The target was a WYL domain-containing protein.

Target sequence: MNATICKAIEEKRVLELRYHGYSRIVEPHIHGEDKNGDEVVRCYQLAGGSESGERAGWKLLKIKDAVLVHLTETPFVPRPEYKRDDKVVIDVFCRI

Starting minibinder: GKSLEELVEIGKKEIDEIIEKQIKKLGKEEVYKKWYLDVMTYLYGMVDVLRENKVDPDLVDKVEKELREFGEKKKEELKKELQ

Predicted structure:
Amino acid sequence: MNATICKAIEEKRVLELRYHGYSRIVEPHIHGEDKNGDEVVRCYQLAGGSESGERAGWKLLKIKDAVLVHLTETPFVPRPEYKRDDKVVIDVFCRI
Amino acid sequence: GKSLEELVEIGKKEIDEIIEKQIKKLGKEEVYKKWYLDVMTYLYGMVDVLRENKVDPDLVDKVEKELREFGEKKKEELKKELQ
Repeated sequence: MNATICKAIEEKRVLELRYHGYSRIVEPHIHGEDKNGDEVVRCYQLAGGSESGERAGWKLLKIKDAVLVHLTETPFVPRPEYKRDDKVVIDVFCRI
Repeated sequence: GKSLEELVEIGKKEIDEIIEKQIKKLGKEEVYKKWYLDVMTYLYGMVDVLRENKVDPDLVDKVEKELREFGEKKKEELKKELQ
């Protein structure tokens, strides 16, 4: 369980982080473990790079690969297509 | 291609211009509140264009670092102006 990520989810605050060599600005919605026991976070990415070249959209990030996690003061509104019952996040630590 | 210094100066000018435009449109307080939605998103968009154009990754990383530091400096300056 990552306390900074859960705080961001509970307070609905934007995160800035580095992931797979890219800086990213994300709206974290649900954090927990997947079926393999990997800690993950489902985010909507607002900006930054990604392997796909799609700079905005839903991403599932492994916590072990996220570094320089910065809890910003910028609030966000949960995305309307967010699903509280995420089928990939099996053991939920925190969610919107 | 362009040097580190040239790319950073272009980026800083673009950042200053978007900040000024948004302050005129929305006011200082709203721009400060939406800093990561508006200003930093624009900043990282400029960096991504460099990557899409195959600019040397080491150069891109240095430009990104310089512009991010500039953006944080501008945010703190705006915070002081709101006091």

Every structure and outcome here is a computational prediction, not a laboratory measurement.

Step 1 was K33Y, which, if tested, was expected to come out level with the starting design. Binder K33, in helix 2, made a backbone hydrogen bond to target T74, and tyrosine kept it. A backbone bond needs no particular side chain, which may explain the tie despite small contact changes elsewhere. The starting design remained the current lead.

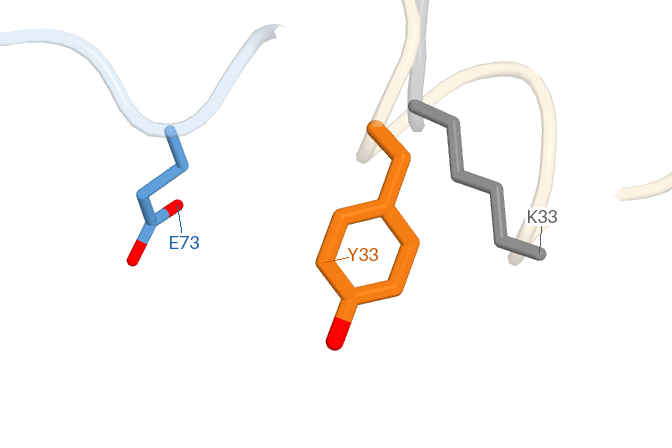
K33Y beside target E73, with the old side chain in gray, the new one in orange and the target in blue. Only one of the repeated predictions is pictured each time, with dashes for its possible hydrogen bonds; the description keeps to bonds found in a majority of the models.

In step 2, W35Y appeared detrimental to predicted binding. Binder W35, in the loop after helix 2, only grazed target T74, yet the tyrosine variant could not be placed reliably on the target. So faint a contact did not explain the loss; perhaps the larger ring supported the loop itself.

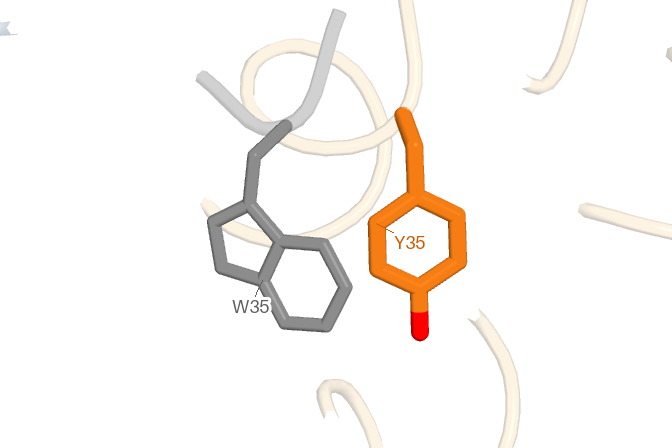
W35Y, with no target residue near enough to be shown.

Swapped into the current lead in step 3, Y36F impaired modelled binding. Binder Y36, in the same loop, lay against target T72 and T74, whereas phenylalanine left the binding mode uncertain. The two side chains differ only by a hydroxyl, suggesting that this polar tip mattered on a surface lined with threonines.

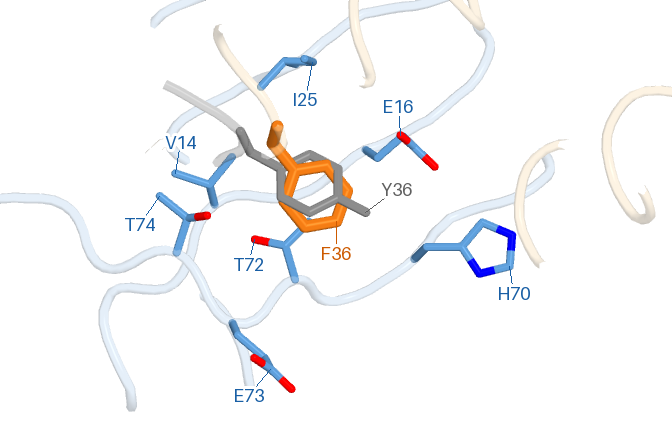
Y36F among target residues including E16, I25, H70, T72 and T74.

Step 4, R51K, was predicted to fall behind the current lead if tested. Binder R51, in helix 3, rested on target Y22, and with lysine no dependable complex emerged. Since the charge was preserved, the likely loss was arginine's flat guanidinium group, which suits an aromatic ring.

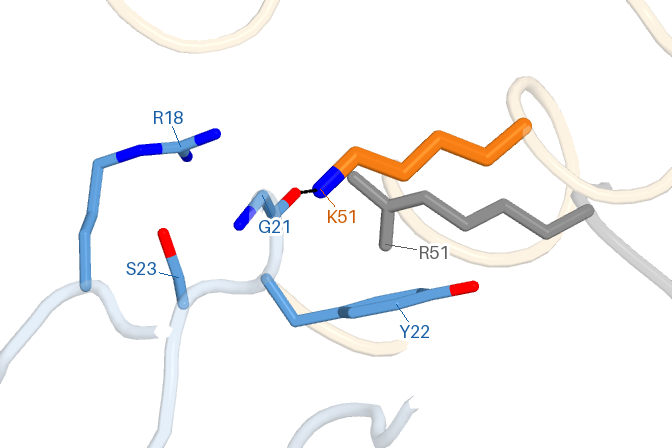
R51K near target R18, G21, Y22 and S23.

In step 5, K34Y+R68Q appeared beneficial to predicted binding. In helix 2, binder K34 had only brushed target T74, while Y34 settled against target P75, a favorable pairing of rings. In helix 4, binder position 68 traded a salt bridge with target E16 for a hydrogen bond to target S23. Among other changes, binder Y36 gained contact with E16, and binder E52 lost its salt bridge to target R55. Neither substitution could be credited alone, and both were carried forward.

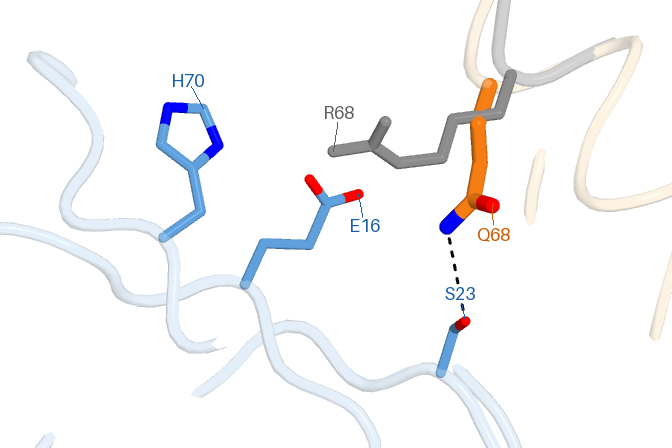
R68Q with target E16, S23 and H70.

Introduced into the new lead in step 6, L37M severely impaired modelled binding. Binder L37 reached from the loop to target L46 and T74, but the methionine variant found no convincing placement. Methionine is also hydrophobic, though longer and more flexible, and it may have fitted poorly in this version of the binder.

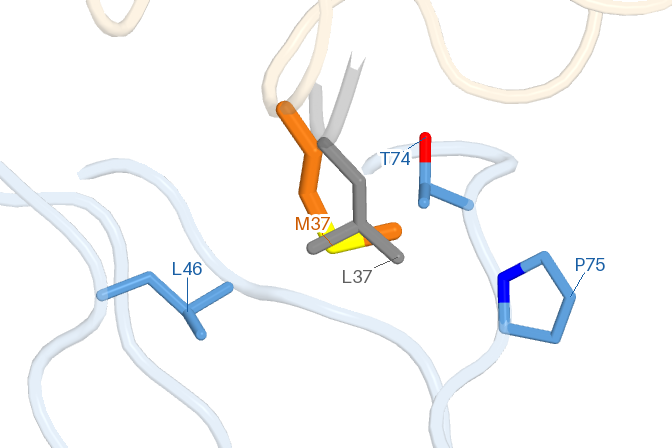
L37M beside target L46, T74 and P75.

Step 7, L37F+E64L, was expected to finish far behind the current lead in a test. A bulky ring replaced binder L37 beside target L46 and T74, while leucine could not reproduce the bonds of binder E64 in helix 4: a salt bridge to target R18 and a hydrogen bond to target S23. No reliable complex was predicted, and either substitution could have been responsible.

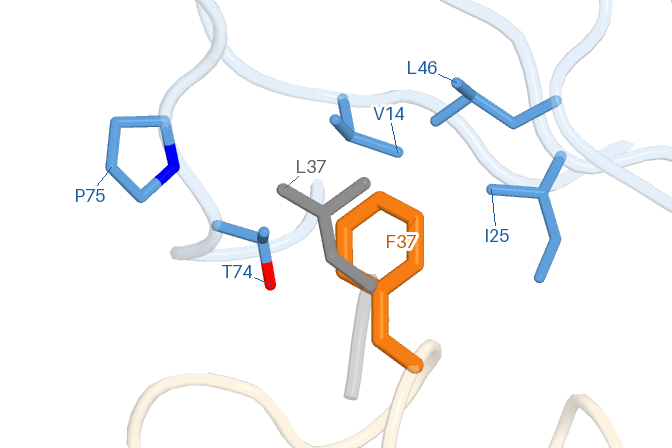
L37F among target V14, I25, L46, T74 and P75.

In step 8, R51W appeared highly detrimental to predicted binding. Binder R51 had leaned on target Y22, and with tryptophan the binder's position became uncertain. Together with the lysine result, this suggested that neither charge nor a flat surface sufficed, and that the site preferred arginine's combination of the two.

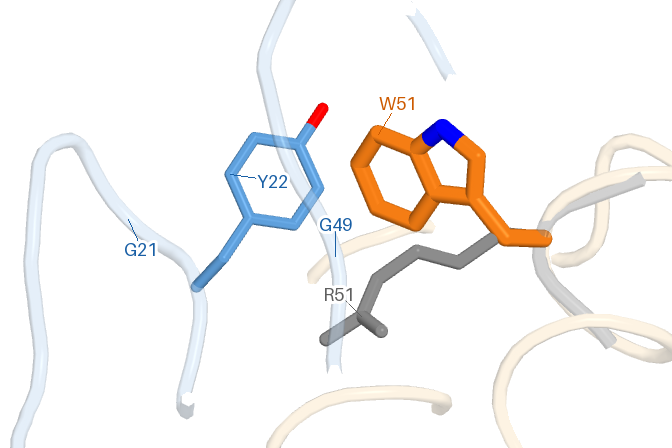
R51W, overlaid on the earlier pose, near target G21, Y22 and G49.

Placed in the current lead in step 9, T41P boosted modelled binding and was kept. Binder T41 had contacted target A47, and proline held that contact while adding target I25. Its nonpolar ring plausibly suited this hydrophobic patch. Position 41 also lay near the start of helix 3, where proline's lack of a backbone NH usually costs little.

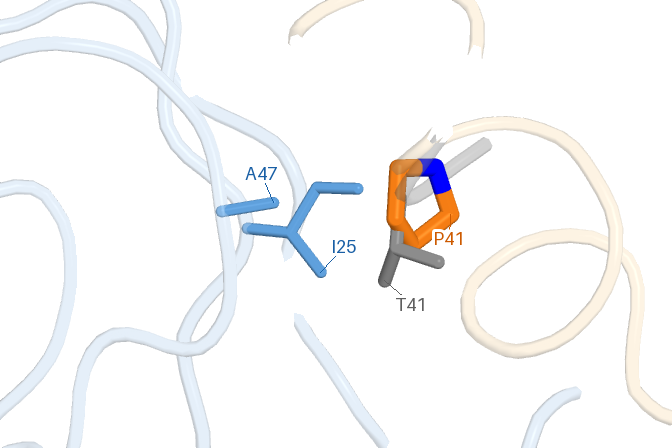
T41P against target I25 and A47.

Step 10, E30K, was predicted to come out ahead if tested, and it joined the current lead. Neither glutamate nor lysine at this binder position in helix 2 made a lasting contact with the target, so contacts did not explain the gain. The charge reversal may have acted over a distance or within the binder.

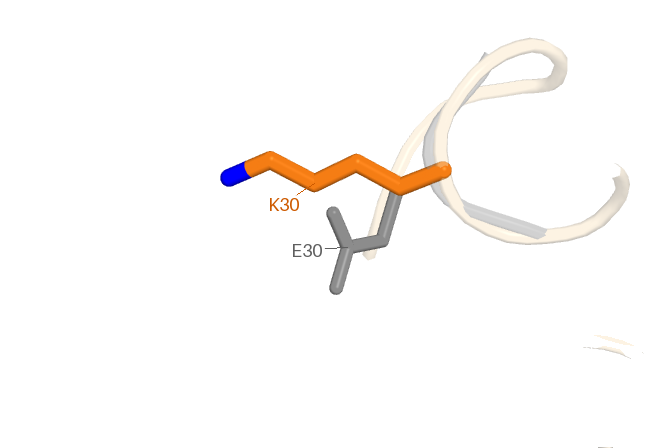
E30K, with no target residue close enough to be drawn.

In step 11, K33Y+G45P appeared strongly detrimental to computed binding. Binder Y33 kept the backbone bond to target T74 and the contact with target P75, while position 45 lost its faint touch on target R55. Binder Y36 also parted from target I25, and binder Y44 lost its hydrogen bond to target E16. K33Y had been neutral earlier, so suspicion fell on the proline, which sat a turn deeper into helix 3 than P41 and could have distorted it.

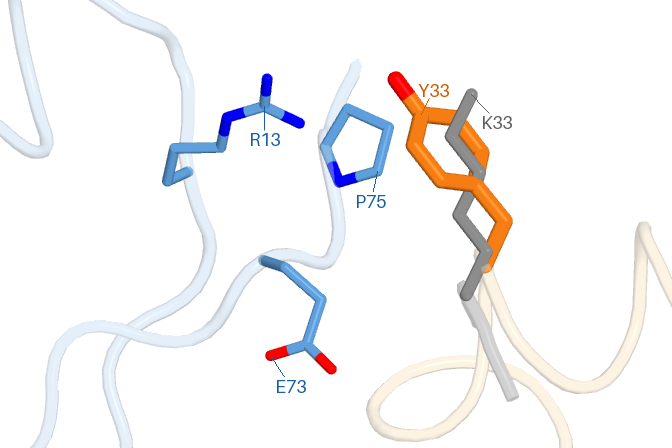
K33Y with target R13, E73 and P75.

Swapped into the current lead in step 12, Y34L+E64K sharply weakened predicted binding and left no trustworthy pose. The binder gave up the aromatic ring that had met target P75, and a positive charge replaced the glutamate paired with target R18. Poorer packing and charge repulsion were both plausible, but this step could not separate them.

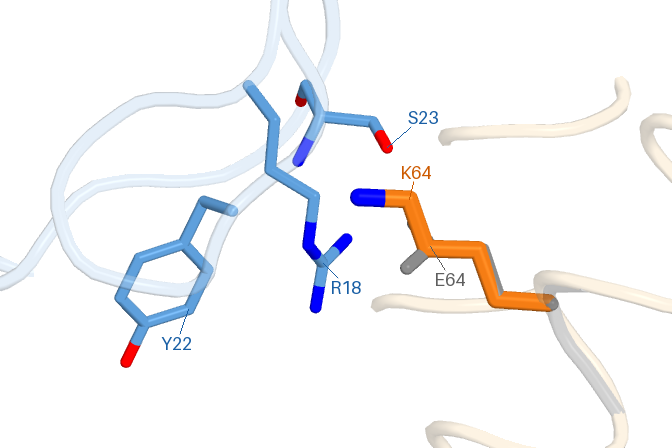
E64K, overlaid on the earlier pose, near target R18, Y22 and S23.

Step 13, L37M+G71A, was expected to beat the current lead if tested, and both substitutions were kept. Binder L37 had by then been packing only against target T74, whereas M37 reached target L46, T74 and F76. Binder position 71 made no steady target contact before or after, although alanine may have stabilized helix 4, and binder E72 no longer sat close to the like charge of target E16. L37M alone had fared very badly in step 6, so its value apparently depended on context: A71, the intervening P41 and K30, or some combination.

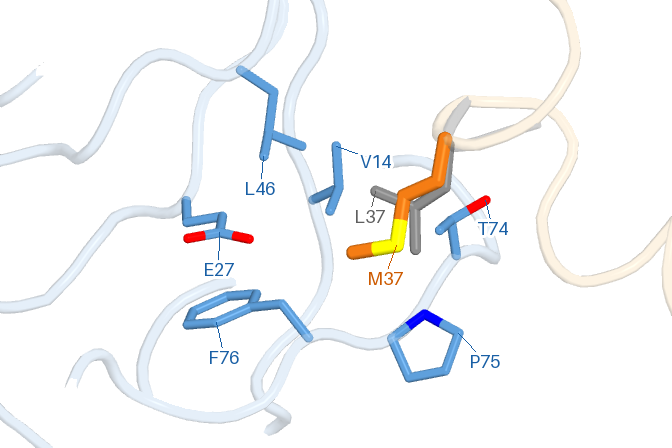
L37M among target V14, E27, L46, T74, P75 and F76.

In step 14, E64Y appeared very harmful to predicted binding. Binder E64 had bonded to target R18 and S23; tyrosine instead hydrogen-bonded to target E16 and lay against target E16, R18 and L68. The binder shifted, gaining other contacts but losing the hold of its K33 and Y34 on the target's T74 and P75. The new contacts seemingly could not repay the loss of that hold and the salt bridge.

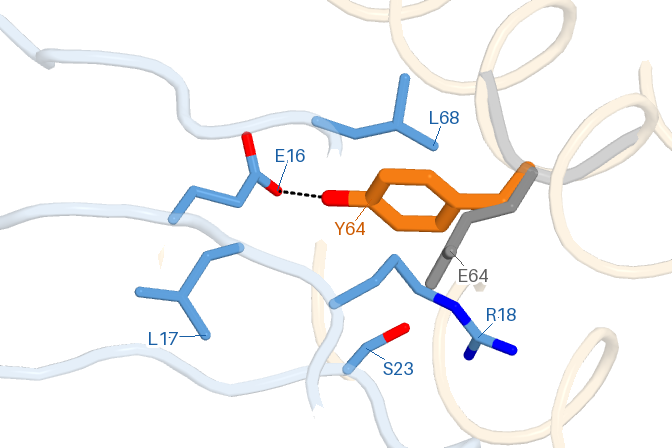
E64Y near target E16, R18, S23 and L68, with the old binder overlaid on the new pose.

Introduced in step 15, D48G+L50F left modelled binding about the same and was not adopted. In helix 3, glycine gave up most of the contact that binder D48 had made with target R55, but binder G45 gained a backbone hydrogen bond to that arginine, possibly in compensation. Binder position 50 had no persistent target contact as either leucine or phenylalanine.

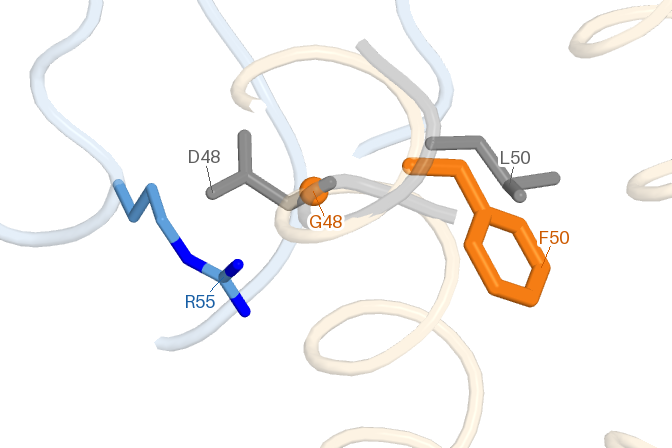
D48G+L50F with target R55.

Step 16, Q68K, was predicted to trail the current lead in a test. Binder Q68 had hydrogen-bonded to target S23, whereas lysine only skimmed target E16 and S23. A neutral amide with a definite partner appeared to be worth more here than a positive charge that formed no salt bridge.

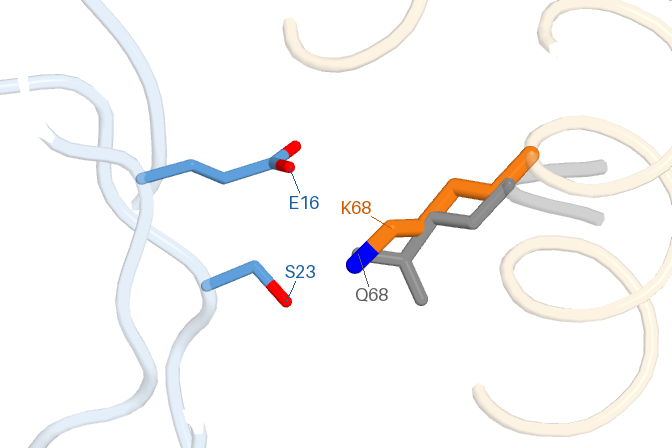
Q68K beside target E16 and S23.

In step 17, Y44F+R51D appeared severely detrimental to computed binding, and no clear binding mode remained. Binder Y44, in helix 3, had packed against target S23, I25 and G48 and hydrogen-bonded to target E16; phenylalanine lacked its hydroxyl. Short, negative aspartate replaced the binder arginine that had covered target Y22. Both losses looked costly, but their shares were unknown.

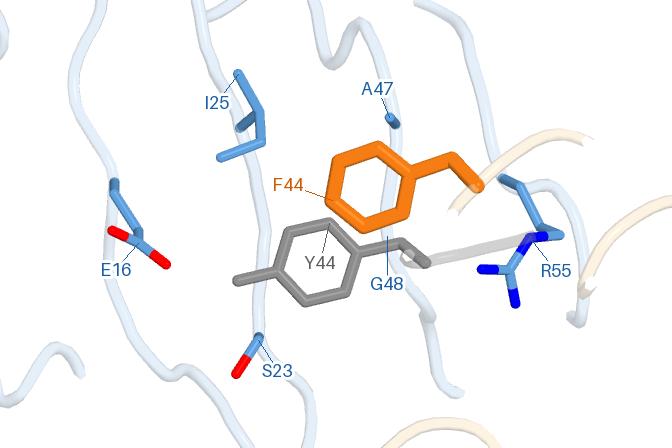
Y44F among target E16, S23, I25, A47, G48 and R55.

Swapped into the current lead in step 18, W35F reduced predicted binding. Both rings made only glancing contact with target T74, so the interface offered no explanation. Tyrosine had also lost ground here, consistent with tryptophan helping to shape the binder's loop.

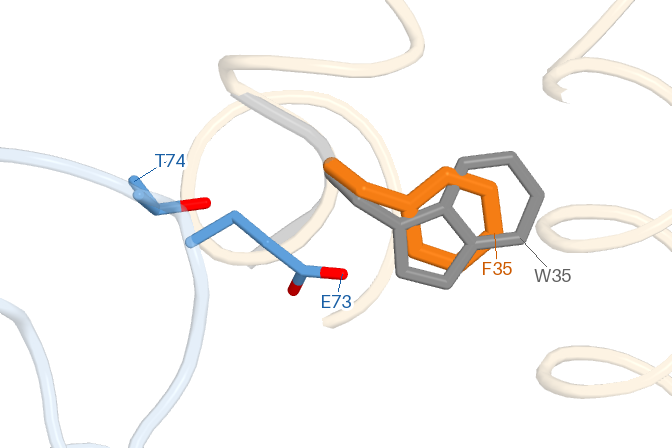
W35F near target E73 and T74.

Step 19, D48G+E64K, was expected to land far behind the current lead if tested. It removed the binder side chains that met target R55 and target R18 and S23, and the variant could not be positioned with confidence. Because D48G had been tolerated alongside L50F, a lysine facing the positive R18 was the likelier cause, although E64K was never tried alone.

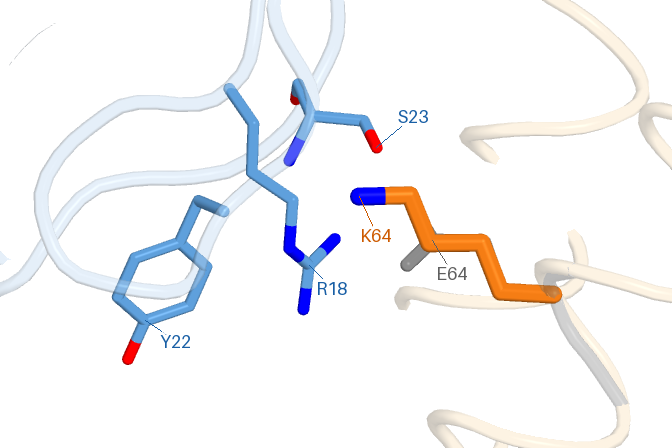
E64K, superimposed on the earlier pose, beside target R18, Y22 and S23.

The best design overall was the lead from step 13, carrying E30K+K34Y+L37M+T41P+R68Q+G71A. It was predicted to bind far better than the starting design, with a confidently modelled interface.

Final sequence: GKSLEELVEIGKKEIDEIIEKQIKKLGKEKVYKYWYMDVMPYLYGMVDVLRENKVDPDLVDKVEKELQEFAEKKKEELKKELQ

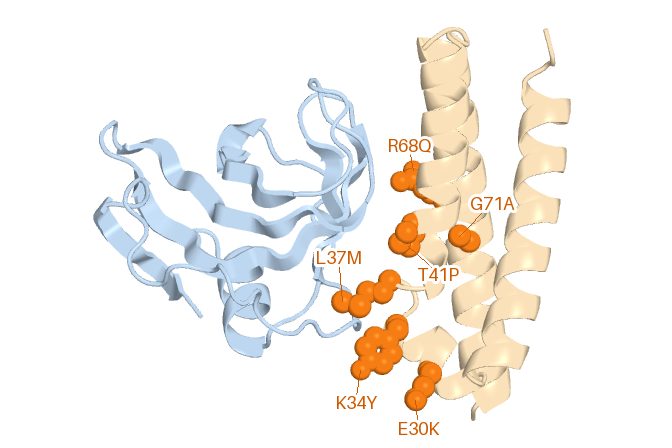
The final complex, with the target in pale blue, the binder in pale orange and the side chains that differ from the start as orange spheres.

Taken together, the predictions favored a binder whose helix 2 and following loop covered the target's T72 to F76 stretch. Binder K33 and Y36 made backbone bonds to target T74, and binder Y34 rested on target P75. Position 36 did better as tyrosine than as phenylalanine, and position 35 did best as tryptophan. Binder M37 suited target L46 and F76, but only in the later design containing K30, P41 and A71.

Along binder helix 3, the predictions favored a compact proline at 41 against target I25 and A47, a tyrosine at 44 bonded to target E16, and an arginine at 51 on target Y22. In helix 4, they favored glutamate at 64 for target R18 and S23, and glutamine at 68 for S23. Binder D61 and K75 added salt bridges to target R18 and E73, respectively. Binder positions 33 and 48 seemed more tolerant of change.

The predictions disfavored smaller rings at binder position 35, loss of the hydroxyl at 36, and every replacement tried for R51 or E64. On the weaker evidence of paired substitutions, they also argued against leucine at 34, phenylalanine at 37 or 44, and proline at 45, within the body of helix 3.